# Antibody Fv substitutions against phosphoribosylpyrophosphate synthetase

The target is phosphoribosylpyrophosphate synthetase from Bacteria candidate phyla.

Target sequence: MSESGAIQHLADEGFTEHFAVRDDALRGLDGGQTFRPDEVVIRSFVRFEGVSDPDDMSIVYAIEGRGGIRGTLVDAFGVYSNPAIAHFVDAIPPPPPTIDPHVDVAGD

Starting heavy (HC) and light (LC) chains, each numbered sequentially: VH: EVQLVQSGAEVKKPGSSVKVSCKASGGTFSSDAYSWVRQAPGQGLEWMGVIQLVFDSTNYAQKFQGRVTITADESTSTAYMELSSLRSEDTAVYYCARGLRYLSPIALLYWGQGTLVTVSS VL: NFMLTQPHSVSESPGKTVTISCTRSSGSFGGGFVQWYQQRPGSAPTTVIYEANKRPSGVPDRFSGSIDSSSNSASLTISGLKTEDEADYYCQSLDTSTLSLVFGGGTKLTVL

All structures and binding effects here are computational predictions, and none has been measured experimentally.

## 1. LC L94Y

LC L94Y, in CDR-L3, ranks lower than the starting sequence, which remains the working design. LC Leu94 rests against target Phe45, whereas the mutant cannot be placed reliably. A bulkier ring with a polar tip may not fit this hydrophobic contact.

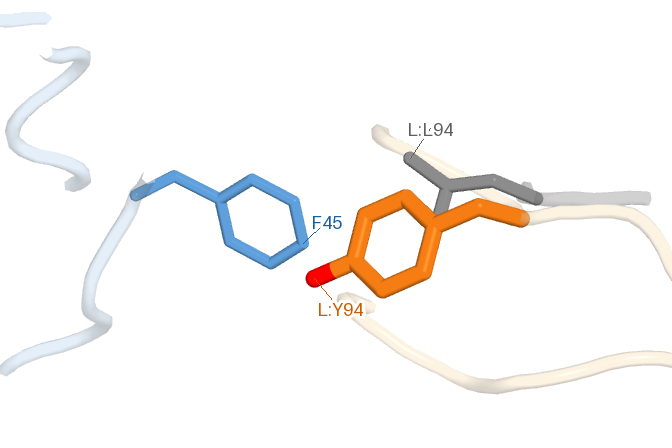
LC L94Y beside target Phe45, with the old side chain in gray, the new one in orange and the target in blue. In every panel, a dashed line is a polar contact in that particular model; the text goes by what most predictions agree on, which may be fewer bonds.

## 2. HC F55I, Y102W and L103F

Combining HC F55I in CDR-H2 with Y102W and L103F in CDR-H3 is predicted to be damaging, and the set is dropped. HC Phe55 nestles among target Met1, Ala6, His9, Leu10 and Val46, while HC Tyr102 and Leu103 only graze the target. Isoleucine may cover that largely nonpolar patch less well, but no dependable structure emerges and no substitution is isolated.

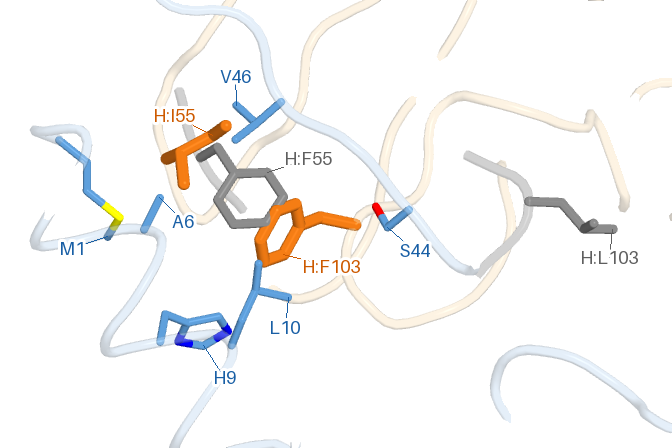
HC F55I and L103F with target Met1, Ala6, His9, Leu10, Ser44 and Val46.

## 3. HC Y102H and P105A, LC T98L

With HC Y102H and P105A in CDR-H3 and LC T98L in CDR-L3, the mutant ranks lower and is set aside. HC Pro105 lies against target Phe45; the other two original residues make marginal contacts. Losing the proline's nonpolar ring and rigidity could matter, although the mutant's geometry is too uncertain to tell.

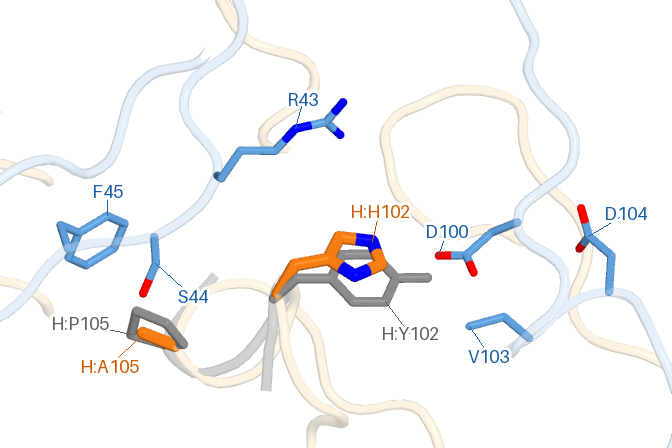
HC Y102H and P105A near target Arg43, Ser44 and Phe45.

## 4. HC N59S and R101N, LC T96N

For HC N59S (CDR-H2), HC R101N (CDR-H3) and LC T96N (CDR-L3), the predicted effect is negative, so the working design stands. HC Asn59 hydrogen-bonds to target Arg47, HC Arg101 skims target Glu13 and Ser44, and LC Thr96 meets target Val89. The mutant has no well-defined placement. Serine may be too short for the hydrogen bond, and asparagine too polar for the valine.

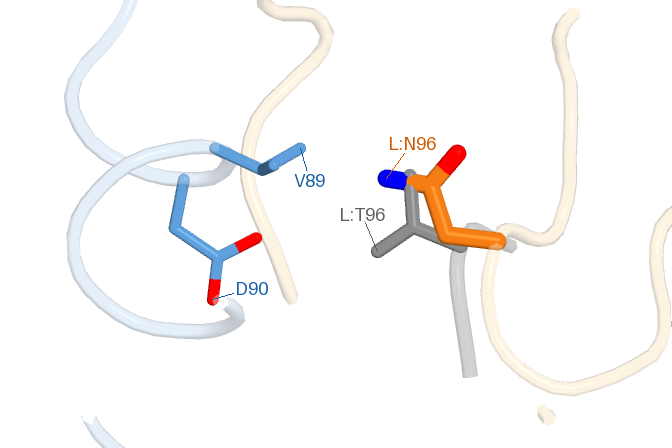
LC T96N with target Val89 and Asp90.

## 5. HC D32Y, R101G and Y102W

HC D32Y in CDR-H1, with R101G and Y102W in CDR-H3, ranks higher and becomes the working design. Where HC Tyr102 only brushes target Arg43 and Ser44, the broader tryptophan spreads across Glu13, Phe15, Arg43, Arg70 and Ala106, and its backbone hydrogen-bonds to Ser44. HC Tyr32 hydrogen-bonds to target Asp108 and the Gly107 backbone, whereas the aspartate has no lasting partner.

HC Gly101 makes little contact but may give the loop room to settle: HC Leu103 and Ser104 gain backbone hydrogen bonds to target Ser44, and Ser104 also bonds to the target Arg43 backbone. The gain cannot be assigned to any one substitution.

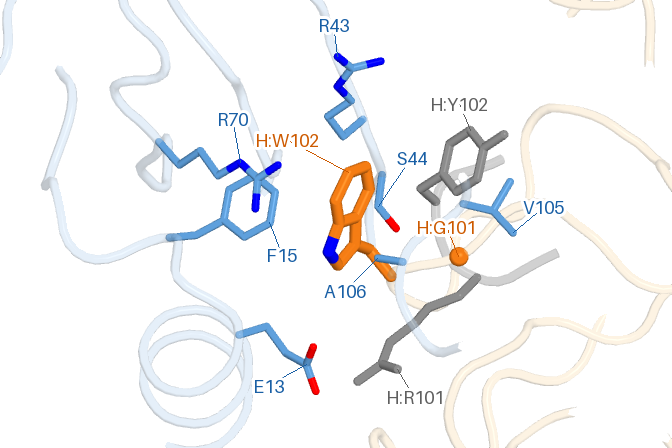
HC Y102W and R101G among target Glu13, Phe15, Arg43, Ser44, Arg70 and Ala106.

## 6. HC P105F

HC P105F, in CDR-H3, is predicted to be severely damaging and is discarded. The compact proline sits against target Phe45, and phenylalanine yields no trustworthy complex. The larger ring probably crowds this contact, or the loop depends on proline's constrained backbone.

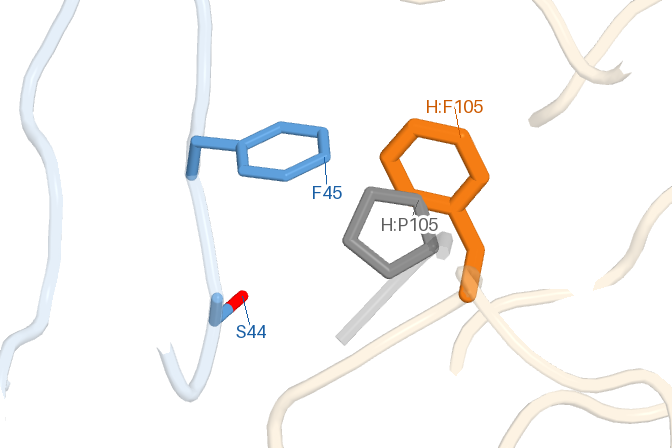
HC P105F beside target Ser44 and Phe45.

## 7. HC L103F

HC L103F, in CDR-H3, makes the antibody more likely to bind, by the model, and is carried forward. Leucine's backbone hydrogen bond to target Ser44 gives way to phenylalanine contacts with Leu10 and Glu13 on a target helix. Covering this surface seems to outweigh the loss of HC Phe55's backbone bond to target Met1, its contact with target His9, and a salt bridge from LC Arg55 to target Asp100.

Both L103F and Y102W also appear in mutant 2, which casts suspicion on F55I there, although the backgrounds differ.

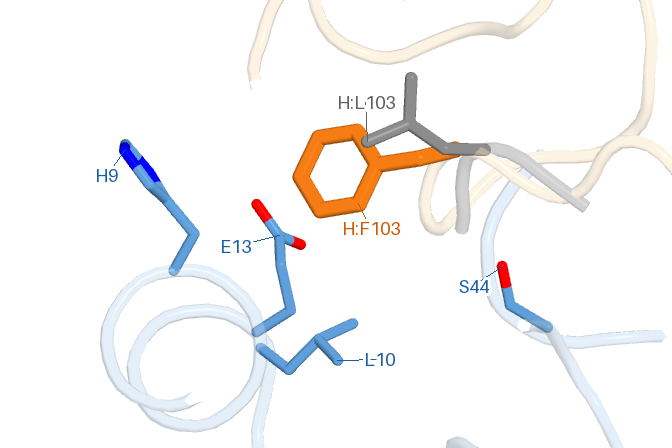
HC L103F with target His9, Leu10, Glu13 and Ser44.

## 8. HC Y32R and G101D, LC S97F

The mutant carrying HC Y32R (CDR-H1), HC G101D (CDR-H3) and LC S97F (CDR-L3) ranks far lower and is not kept. HC Tyr32 and Gly101 lack persistent contacts in the current working design. HC Arg32 forms a salt bridge with target Asp108, HC Asp101 grazes target Arg43, and LC residue 97 stays at the fringe of target Phe77.

HC Trp102 loses target Phe15, Arg43 and its bond to Ser44 while gaining His9, and HC Phe103 takes over Phe15 and Ser44. This rearrangement may cost more than the salt bridge returns.

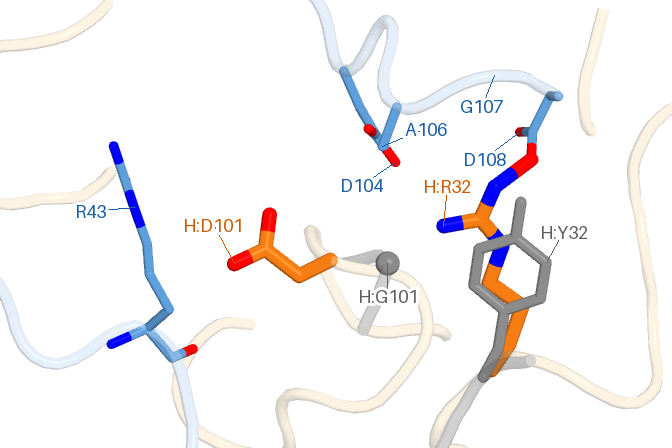
HC Y32R and G101D near target Arg43, Asp104 and Asp108.

## 9. HC R98N and G101S, LC N53H

HC R98N and G101S in CDR-H3, plus LC N53H in CDR-L2, have a strongly negative predicted effect and are dropped. HC residue 98 has no stable target partner in either form, and HC Ser101 just reaches target Val105. LC His53 contacts target Pro95 and bonds to its backbone, replacing asparagine's interactions with target Pro96 and Thr98.

HC Trp102 again loses target Phe15, Arg43 and the Ser44 bond. Mutant 8 also replaces HC Gly101, suggesting that a side chain there disturbs the tryptophan's seating.

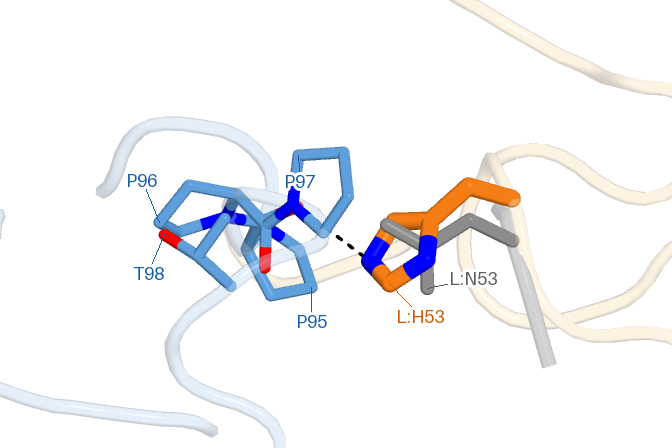
LC N53H along target Pro95, Pro96, Pro97 and Thr98.

## 10. HC S104H

With HC S104H in CDR-H3, the antibody is much less likely to bind, by the model, so serine stays. That serine tucks against target Ser44 and hydrogen-bonds to both it and the Arg43 backbone. Histidine is probably too large for such a close approach to the strand, though the mutant's arrangement is unresolved.

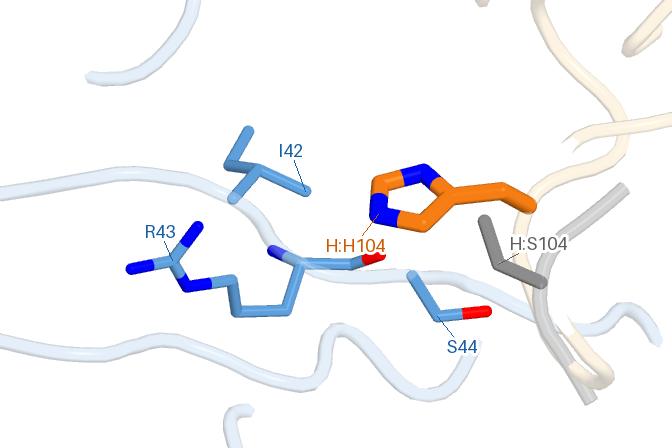
HC S104H with target Ile42, Arg43 and Ser44.

## 11. HC S57L

HC S57L, in CDR-H2, ranks lower, leaving the working design unchanged. Serine lightly touches target Val46 and Arg47, while leucine reaches Phe48. HC Leu100 and LC Ala52 also gain contacts, with target His102 and Pro94 respectively. However, HC Gln52 loses target Val46, and LC Asn53 loses its bond to the target Pro96 backbone. These mixed changes do not clearly explain the result.

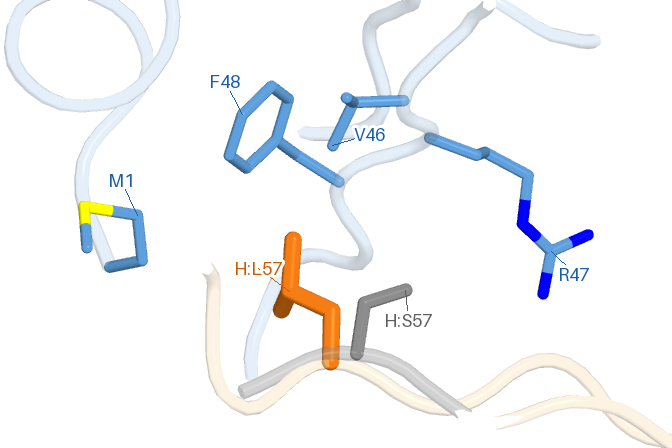
HC S57L near target Met1, Val46, Arg47 and Phe48.

## 12. HC N59S and W102M, LC L99E

Together, HC N59S (CDR-H2), HC W102M (CDR-H3) and LC L99E (CDR-L3) are predicted to be highly damaging, and none is retained. No reliable complex is available to explain why. LC Leu99 sits among target Phe45, Arg47, Ile59 and Phe77, where burying a charge is likely costly despite the arginine. Methionine also lacks tryptophan's broad face, while HC Asn59 has little contact to lose at this stage.

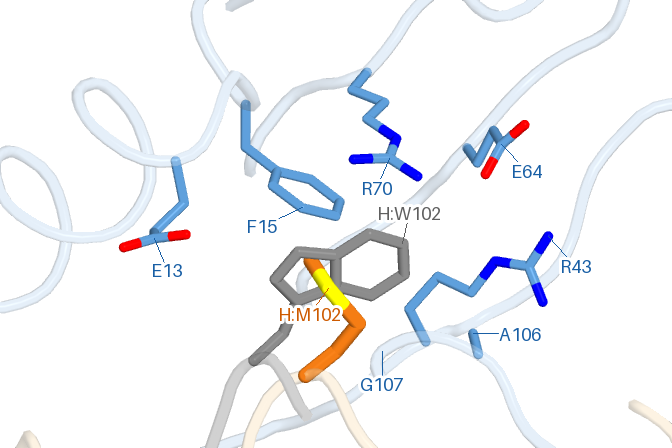
HC W102M among target Glu13, Phe15, Arg43 and Arg70.

## 13. HC Y32N, Q52E and I106S

The combination of HC Y32N (CDR-H1), Q52E (CDR-H2) and I106S (CDR-H3) ranks far lower and is discarded. HC Gln52 hydrogen-bonds to the target Phe45 backbone and leans on Val46, HC Ile106 contacts target Phe45, and HC Tyr32 has no consistent partner. The mutant cannot be positioned with confidence. Glutamate lacks glutamine's hydrogen-bond donor and serine removes nonpolar surface, so either could contribute.

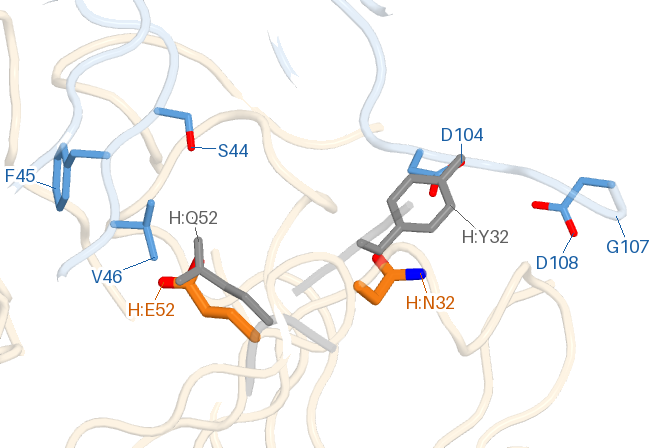
HC Q52E and Y32N with target Ser44, Phe45, Val46 and Asp108.

## 14. LC G32Y

LC G32Y, in CDR-L1, is predicted to be advantageous and joins the working design. Glycine only skirts target Pro94 and Pro95, whereas tyrosine covers target Ile42, Phe45 and Val89, a hydrophobic patch that plausibly suits an aromatic ring. The antibody also shifts on the target: LC Phe33 trades target Ile42 for Pro94, and LC Asn53 loses its bond to the target Pro96 backbone.

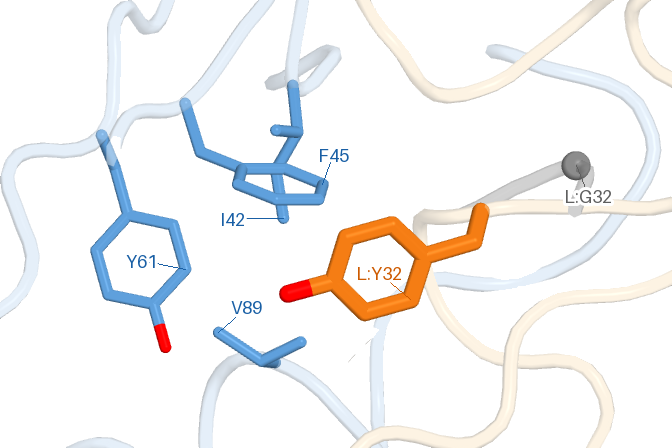
LC G32Y with target Ile42, Phe45, Tyr61 and Val89, with the previous antibody superimposed on the new pose.

## Final design

Mutant 14 is the best overall and ranks far higher than the start. It carries HC D32Y, R101G, Y102W and L103F, plus LC G32Y, and its interface is predicted with confidence.

Final sequence: VH: EVQLVQSGAEVKKPGSSVKVSCKASGGTFSSYAYSWVRQAPGQGLEWMGVIQLVFDSTNYAQKFQGRVTITADESTSTAYMELSSLRSEDTAVYYCARGLGWFSPIALLYWGQGTLVTVSS VL: NFMLTQPHSVSESPGKTVTISCTRSSGSFGGYFVQWYQQRPGSAPTTVIYEANKRPSGVPDRFSGSIDSSSNSASLTISGLKTEDEADYYCQSLDTSTLSLVFGGGTKLTVL

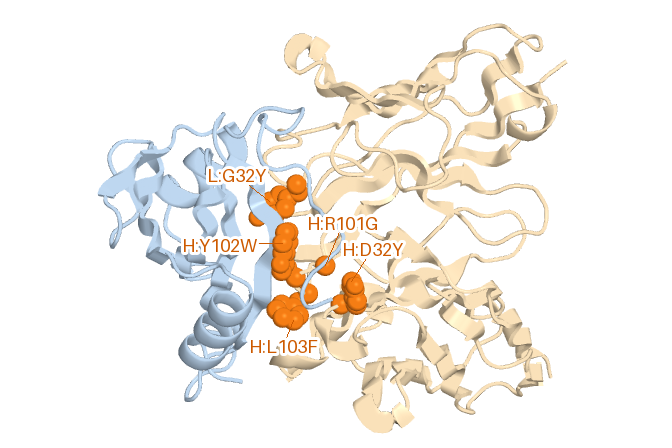
The whole final complex, with the target pale blue, the antibody pale orange and the substituted side chains as orange spheres.

## What this target wants from a binder

The predictions favor a hydrophobic enclosure around target Phe45, built from aliphatic HC Pro105, HC Ile106, LC Leu94 and LC Leu99 together with aromatic LC Tyr32. They also favor broad rings nearby: HC Trp102 against target Glu13, Phe15 and Arg43, and HC Phe55 and Phe103 on the helix bearing target Leu10.

Neutral polar residues supply hydrogen bonds: HC Gln52, Asn59 and the small Ser104 along the target strand from Arg43 to Arg47, and, less consistently, HC Tyr32 to target Asp108. Glycine appears preferable at HC 101, though it is never tested alone.

The clearest thing to avoid is extra bulk at LC 94, HC 104 or HC 105. Combined substitutions also argue, less directly, against acidic residues at HC 52 or LC 99 and against shrinking the hydrophobic contacts. An added salt bridge or nonpolar contact need not improve predicted binding when established interactions are displaced.